# Mutating a nanobody against a CopG family protein

Our target is a ribbon-helix-helix protein of the CopG family, from Stenotrophomonas.

Target sequence: MTLTPKPPLTAVLPKVSLSSTLRQALAARARAAGVSESEAVRQWLTAYLARPQLLRSPVAGPRDDRLSPIQASRDLADRVRREAQRQHVSVAELIRRVVAFQVL

Starting nanobody, numbered sequentially rather than by an antibody scheme: QVQLVESGGGSVQAGGSLRLSCAASGQTFLLNVMGWFRQAPGKEREGVAALRSVSGSTYYADSVKGRFTVSLDNAKNTVYLQMNSLKPEDTALYYCAADAFILLENWESPKLAYWGQGTQVTVSA

Predicted structure:
């Protein structure tokens, strides 16, 4: 049982451009799990931020596609921004690395 | 959250085989790597074997290569450790462990998000 209700999704994460291959892999994983792409990304970010490990390699590939807008709670959006700053990467690159790690 | 439950431990004579199972439940799509650690009496917990679910890539400690095989049944969210040619040195409490964001190269001594309670393997001479 969850201990808290779902937080409202009152923020939107920055735009994330990525390869169409990576986006299609995300779509396949989300479909298999029965969740939206945005929900999969939110859950992966939440898990990642609980114990961030450095995902060192920049995500390769063309930036010829992009994620649908990712709505998030204010708390999640703030935590993503702070962690990206701590790692000296853009929020978009942090999200790309988290997605790539989960789908490649 | 994710729960991991191990089974399949027991006692066997040297040279024998055992198969450990670890069933995952909950938010299992969060799991990218699943695998096994062990802790013998008086020793530190050590990584044994792991499998990255998306790629099928594996890690094995040098001491178990060629004898142990890790595998995954995606339909059951269950990871297995087939242990063949068992030695008394393999006697330990075996733990299932999993994480969303661990690199296989870090399996030897990582801090992981999810752990089972352990299952005992005892190998007599």

Every structure and binding outcome here is computed, not measured.

## Ile102Thr/Leu103Pro

We begin with Ile102Thr/Leu103Pro, and the predicted effect on binding is neutral. In the binder's CDR3 loop, isoleucine and threonine alike only graze the target's Gln53 and Phe101, while proline rests against target Phe101 as leucine did. We keep the starting design.

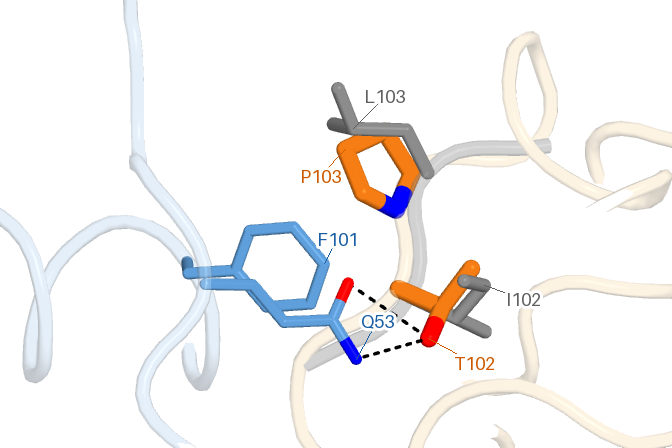
Ile102Thr/Leu103Pro beside target Gln53 and Phe101, with old side chains gray, new ones orange and target residues blue. Dashes in these pictures mark polar contacts in a single prediction; a bond that most other predictions lack is treated as absent in the text.

## Leu103Pro/Lys111Ser

We try Leu103Pro/Lys111Ser, and modelled binding holds steady. Proline again lies against target Phe101. Further along CDR3, serine keeps the backbone hydrogen bond to target Arg51 and adds one from its side chain, to no evident benefit. Neither mutation is kept.

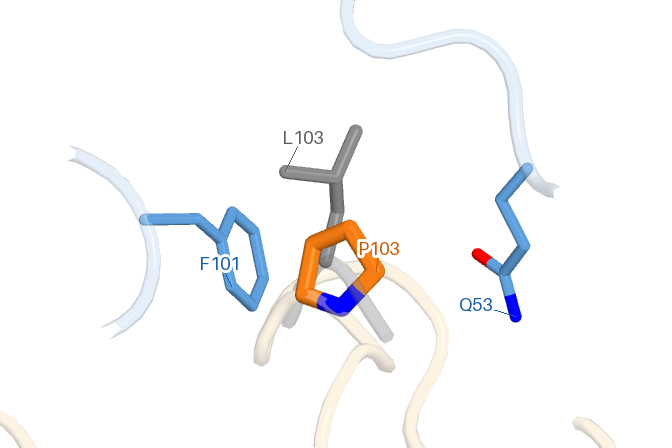
Leu103Pro with target Gln53 and Phe101.

## Phe29Pro/Ala113Val

With Phe29Pro/Ala113Val, predicted binding appears unaffected. In CDR1, Phe29 nestles among the target's Ala33, Ala40, Gln43 and Trp44, its backbone hydrogen-bonded to target Arg29. Proline trades Ala33 for target Val35 and adds a backbone bond to Trp44.

Meanwhile, binder Gln27 loses its hydrogen bond to target Gln43, and binder Asn32 shifts from target Phe101 to Gln102, so gains and losses may cancel. CDR3 position 113 only brushes target Arg51 either way. The starting design stays.

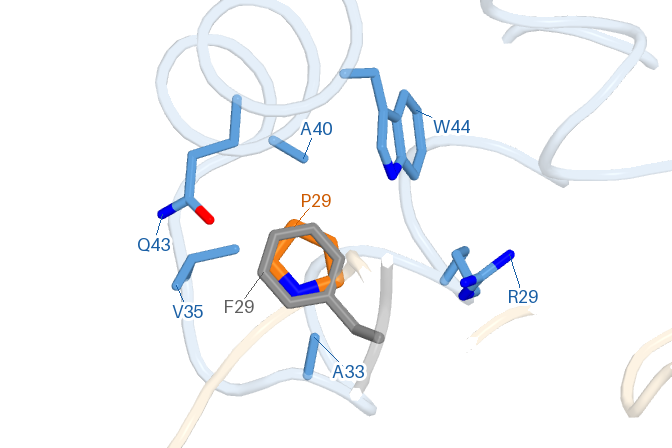
Phe29Pro among target Arg29, Ala33, Val35, Ala40, Gln43 and Trp44.

## Gln27Leu/Arg52Leu

Following Gln27Leu/Arg52Leu, the nanobody is expected to bind less tightly, so we drop the pair. Binder Gln27 hydrogen-bonds to target Gln43, and Arg52, in CDR2, to the backbone of target Phe101 and Leu104. Leucine side chains cannot form such bonds, and neither finds a lasting contact. Since the previous variant tolerates losing the Gln27 bond, I suspect Arg52 matters more.

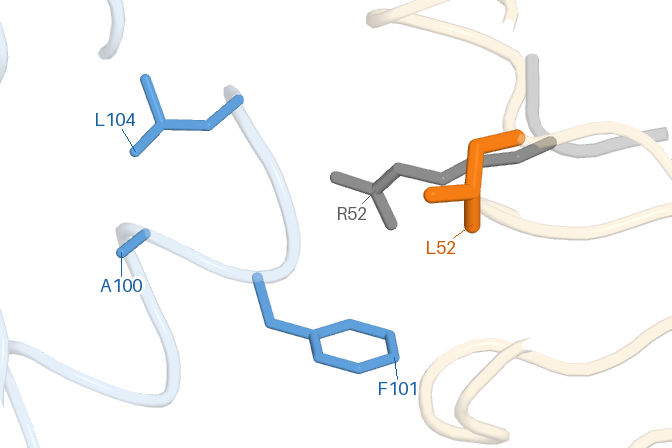
Arg52Leu with target Ala100, Phe101 and Leu104.

## Ala100Ser/Phe101Leu

As I read the prediction, Ala100Ser/Phe101Leu is a loss for binding. Serine preserves the backbone hydrogen bond to target Gln102. The binder's own Phe101, in CDR3, fills a largely aromatic site formed by the target's Trp44, Ala47, Tyr48, Val98, Phe101 and Gln102. Leucine gives up Trp44, Ala47 and Val98 while gaining a backbone bond to target Gln53. It may fit poorly, though serine could share the blame. We keep neither.

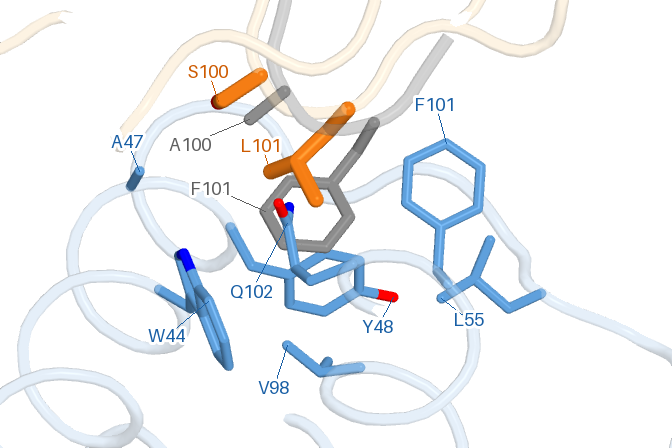
Ala100Ser/Phe101Leu with target Trp44, Ala47, Tyr48, Val98, Phe101 and Gln102.

## Phe101Tyr/Ile102Pro

There is reason to expect that Phe101Tyr/Ile102Pro makes binding much weaker than in the starting design, which we retain. The variant cannot be placed reliably on the target, so we have no new contacts to inspect. Tyrosine might push a hydroxyl into a greasy site, or proline might distort CDR3.

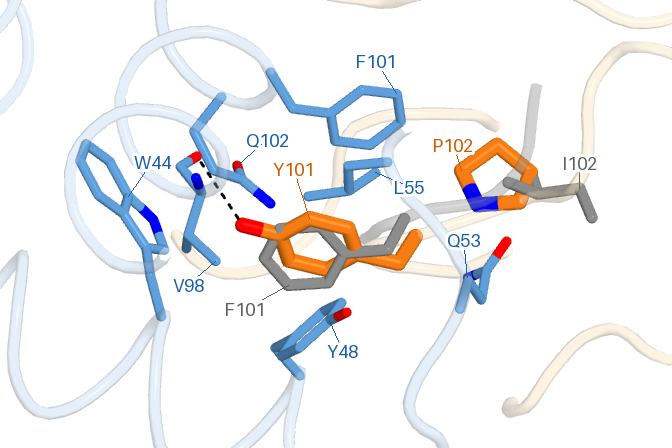
Phe101Tyr/Ile102Pro with target Trp44, Tyr48, Gln53, Val98 and Phe101.

## Phe101Ala/Ala113Pro

For Phe101Ala/Ala113Pro, the computed effect is neutral. Of the ring's partners, alanine retains only target Tyr48. Binder Leu103 picks up target Gln53, and position 113 still just skims target Arg51. The contacts don't explain why losing the ring is tolerated, and lost packing alone now seems too simple an account of the leucine variant. Nothing is carried forward.

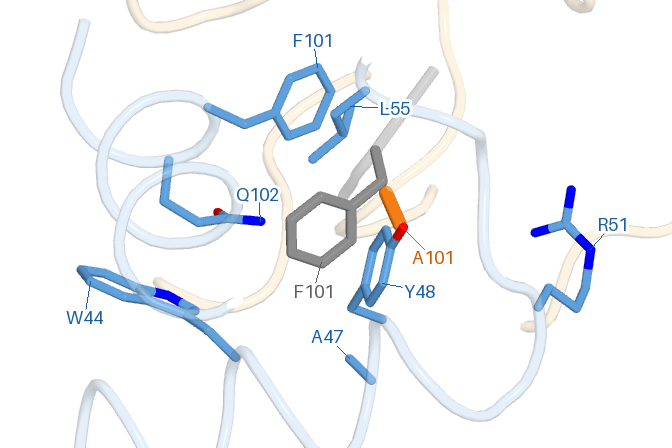
Phe101Ala with target Trp44, Ala47, Tyr48, Phe101 and Gln102.

## Asn32Ser/Val54Ile

We try Asn32Ser/Val54Ile, and modelled binding rises. In CDR1, serine gives up asparagine's packing against target Phe101 and the hydrogen bond to that residue's backbone, leaving only glancing contact. In CDR2, the larger isoleucine keeps target Leu104 and also reaches Val103.

Extra hydrophobic contact may help, but binder Val54 reaches Val103 in earlier variants that do not improve, and we cannot separate the two mutations. Both go forward as the best design so far.

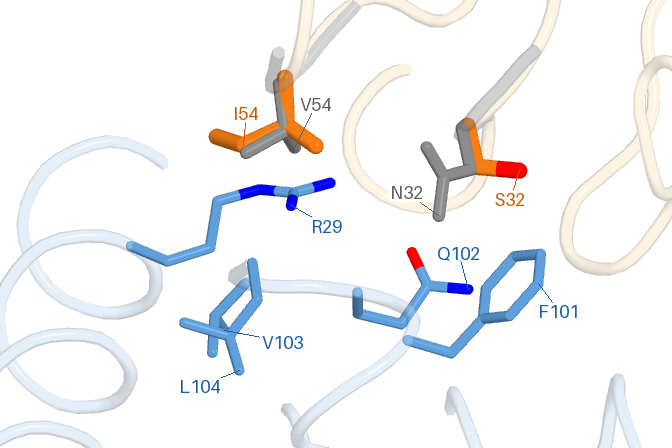
Asn32Ser/Val54Ile with target Phe101, Gln102, Val103 and Leu104.

## Leu30Arg/Ile54Phe

In the presence of Leu30Arg/Ile54Phe, predicted binding appears greatly diminished. Beforehand, Leu30 in CDR1 leans on target Gln43, and binder Ile54 on target Val103 and Leu104. Afterwards, no trustworthy arrangement emerges. The new charge or the bulkier ring could be responsible, and we discard both.

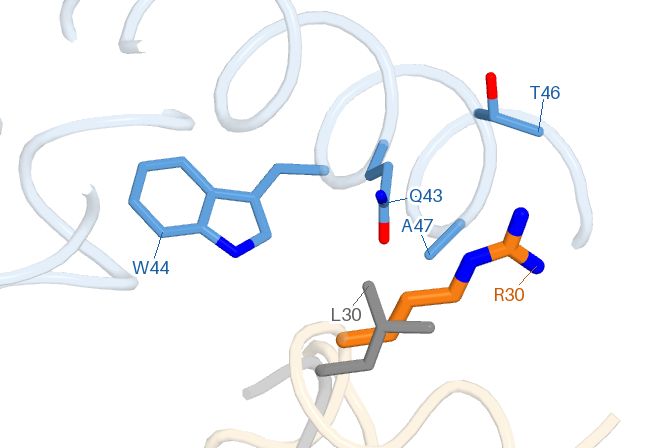
Leu30Arg with target Gln43, Trp44, Thr46 and Ala47.

## Leu30His/Ser32Leu

After Leu30His/Ser32Leu, the nanobody is predicted to bind far less tightly than the best design so far, which stands. Histidine keeps target Gln43 and adds Ala47, while leucine settles against target Phe101 and Gln102. However, binder Gln27 and Phe29 both lose hold of Gln43. Perhaps the new side chains gain their contacts by unsettling the rest of CDR1.

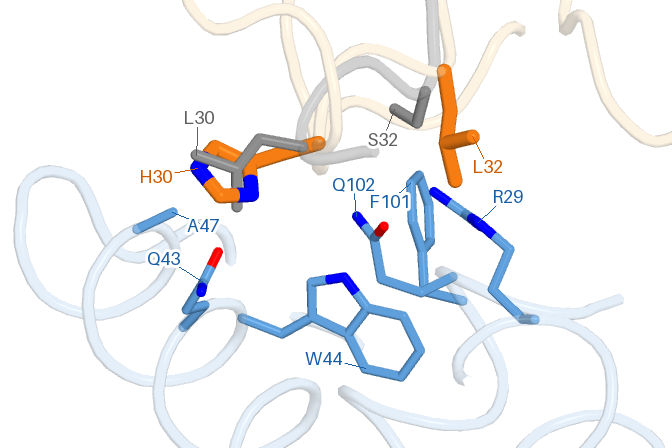
Leu30His/Ser32Leu with target Gln43, Trp44, Ala47, Phe101 and Gln102.

## Phe101Leu/Asn106Asp

The way I see it, Phe101Leu/Asn106Asp is a large predicted loss. Leucine again bonds through its backbone to target Gln53, and now packs only against target Tyr48 and Phe101. Also in CDR3, aspartate brings a negative charge and loses asparagine's faint touch on Gln53. Either change might hurt, and neither is kept.

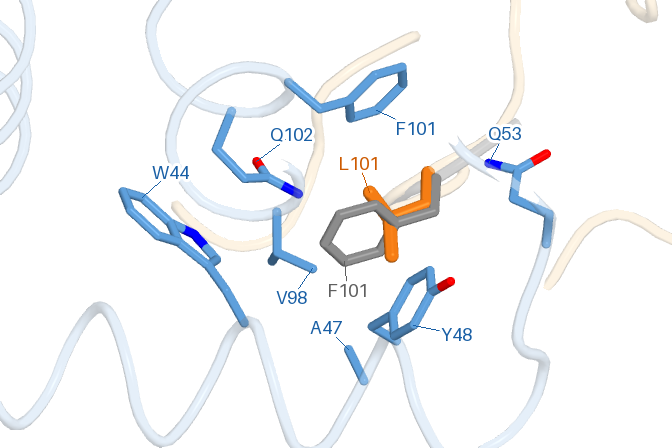
Phe101Leu with target Trp44, Tyr48, Gln53, Val98 and Phe101.

## Phe29Tyr/Pro110Gly

We can expect Phe29Tyr/Pro110Gly to make binding stronger. Tyrosine retains the target's Arg29, Ala33, Gln43 and Trp44, exchanges Ala40 for Val35, and adds a backbone hydrogen bond to Trp44. Binder Gln27 loses its bond to Gln43.

Tyrosine may sit better against these helices. CDR3 position 110 has no stable target contact before or after, but glycine could help indirectly by freeing the loop. We carry both into the new best design so far.

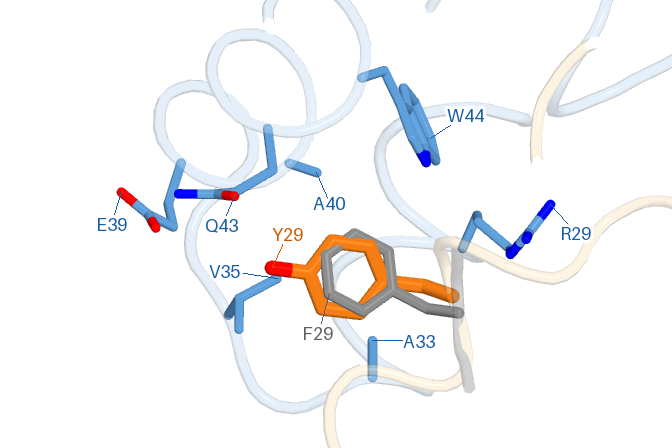
Phe29Tyr among target Arg29, Ala33, Val35, Ala40, Gln43 and Trp44.

## Leu30Phe/Phe101Pro

For Leu30Phe/Phe101Pro, the computed effect is strongly unfavorable. Binder Leu30 by now touches target Gln43 and Trp44, and binder Phe101 also meets Trp44, so both mutations alter that tryptophan's partners. Without a dependable structure for the variant, crowding by the ring or a kink from proline remains conjecture. We leave both behind.

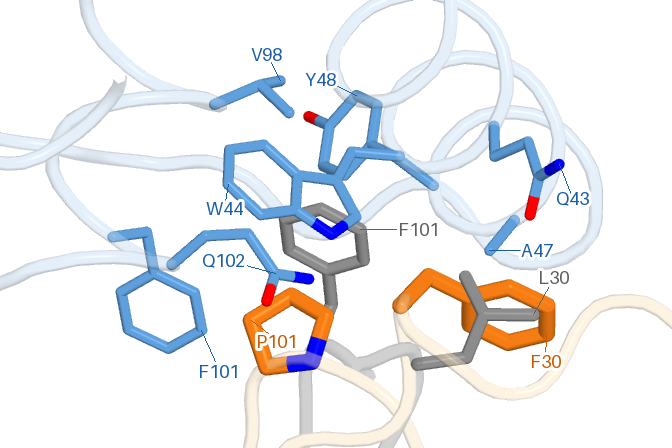
Leu30Phe/Phe101Pro with target Gln43, Trp44, Ala47, Tyr48 and Phe101.

## Phe101Leu/Leu103Lys

We try Phe101Leu/Leu103Lys, and modelled binding drops sharply, so the pair is set aside. Both original side chains press against target Phe101, and where their replacements sit is uncertain. Lysine's charge may suit that nonpolar surface badly, and leucine at binder position 101 again accompanies a loss.

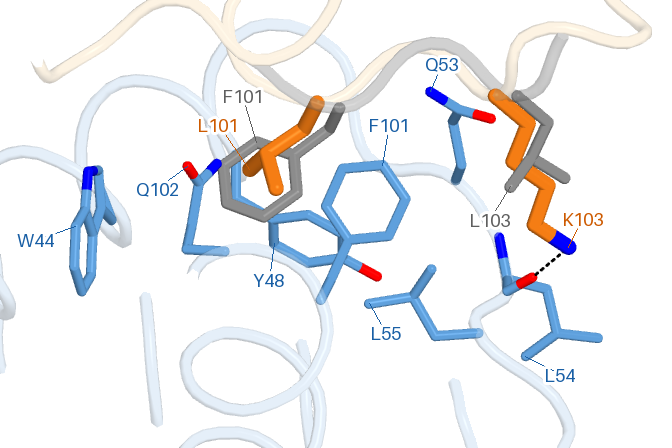
Phe101Leu/Leu103Lys with target Trp44, Tyr48, Gln53 and Phe101.

## Tyr29Thr/Phe101Thr

With Tyr29Thr/Phe101Thr, predicted binding appears about the same. Binder Thr29 keeps the backbone bonds, packs against target Ala40 and Trp44, and hydrogen-bonds to target Gln43. Binder Thr101 holds target Ala47 and Tyr48 and adds a backbone bond to Gln53, while binder Ile54 moves from target Leu104 to Val103. New polar contacts may offset the missing rings. The best design so far is unchanged.

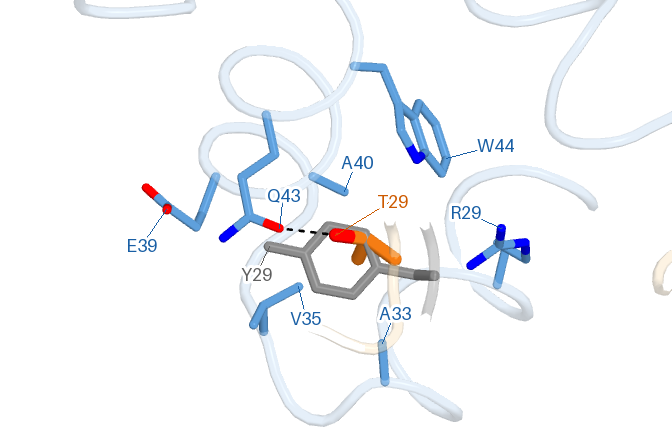
Tyr29Thr with target Arg29, Ala40, Gln43 and Trp44.

## Leu30Met/Ile102Val

Following Leu30Met/Ile102Val, the nanobody is expected to bind about as tightly as the best design so far. Methionine, flexible and nonpolar, covers target Gln43 and Trp44 as leucine does, and valine remains peripheral. Binder Ile54 regains target Val103 and binder Asn106 hydrogen-bonds to target Gln53, without apparent reward. Neither mutation is adopted.

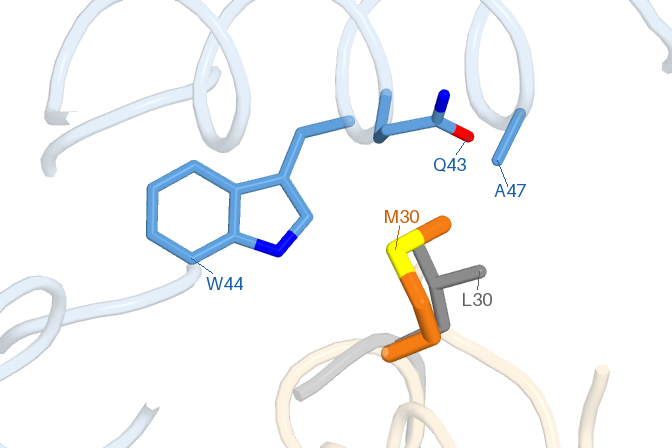
Leu30Met with target Gln43, Trp44 and Ala47.

## Phe29Tyr/Asn32Ser/Val54Ile/Pro110Gly

The best design overall carries Phe29Tyr/Asn32Ser/Val54Ile/Pro110Gly. It is predicted to bind far better than the starting nanobody, with moderate confidence in the modelled interface.

Final sequence: QVQLVESGGGSVQAGGSLRLSCAASGQTYLLSVMGWFRQAPGKEREGVAALRSISGSTYYADSVKGRFTVSLDNAKNTVYLQMNSLKPEDTALYYCAADAFILLENWESGKLAYWGQGTQVTVSA

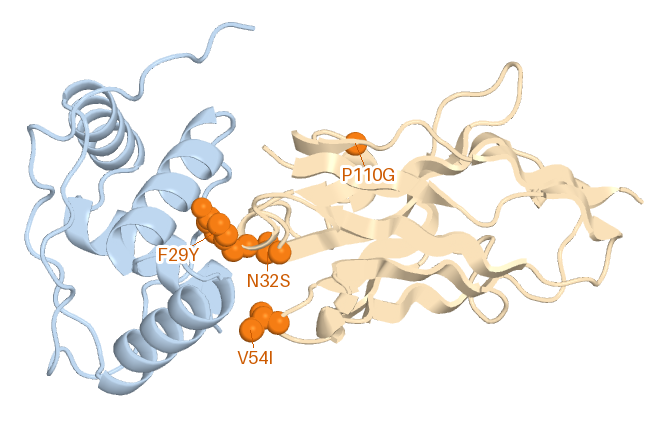
The final complex, with the target pale blue, the binder pale orange and the mutated side chains as orange spheres.

So what does this target want? Because mutations always come in pairs here, preferences at single positions are inferences. Around target Gln43 and Trp44, the predictions favor tyrosine at binder position 29, alongside Gly110, although proline and threonine also preserve the backbone bonding there. At position 30 they favor leucine or methionine; variants with arginine, histidine or phenylalanine fare much worse.

At the target's C-terminal end, they favor binder Arg52 donating hydrogen bonds to the backbone, and aliphatic Ile54 paired with small Ser32. Variants with Leu52, Phe54 or Leu32 lose ground.

In CDR3, the best design keeps the untested salt bridge from Asp99 to target Arg51, backbone bonds from Ala100 to target Gln102 and from Lys111 to target Arg51, and nonpolar Leu103 against target Phe101. Proline is tolerated at 103, whereas lysine is suspect. Binder Phe101 packs broadly, yet variants with small alanine or threonine hold level. The predictions therefore favor keeping phenylalanine there, allow something small, and argue against leucine, tyrosine and proline.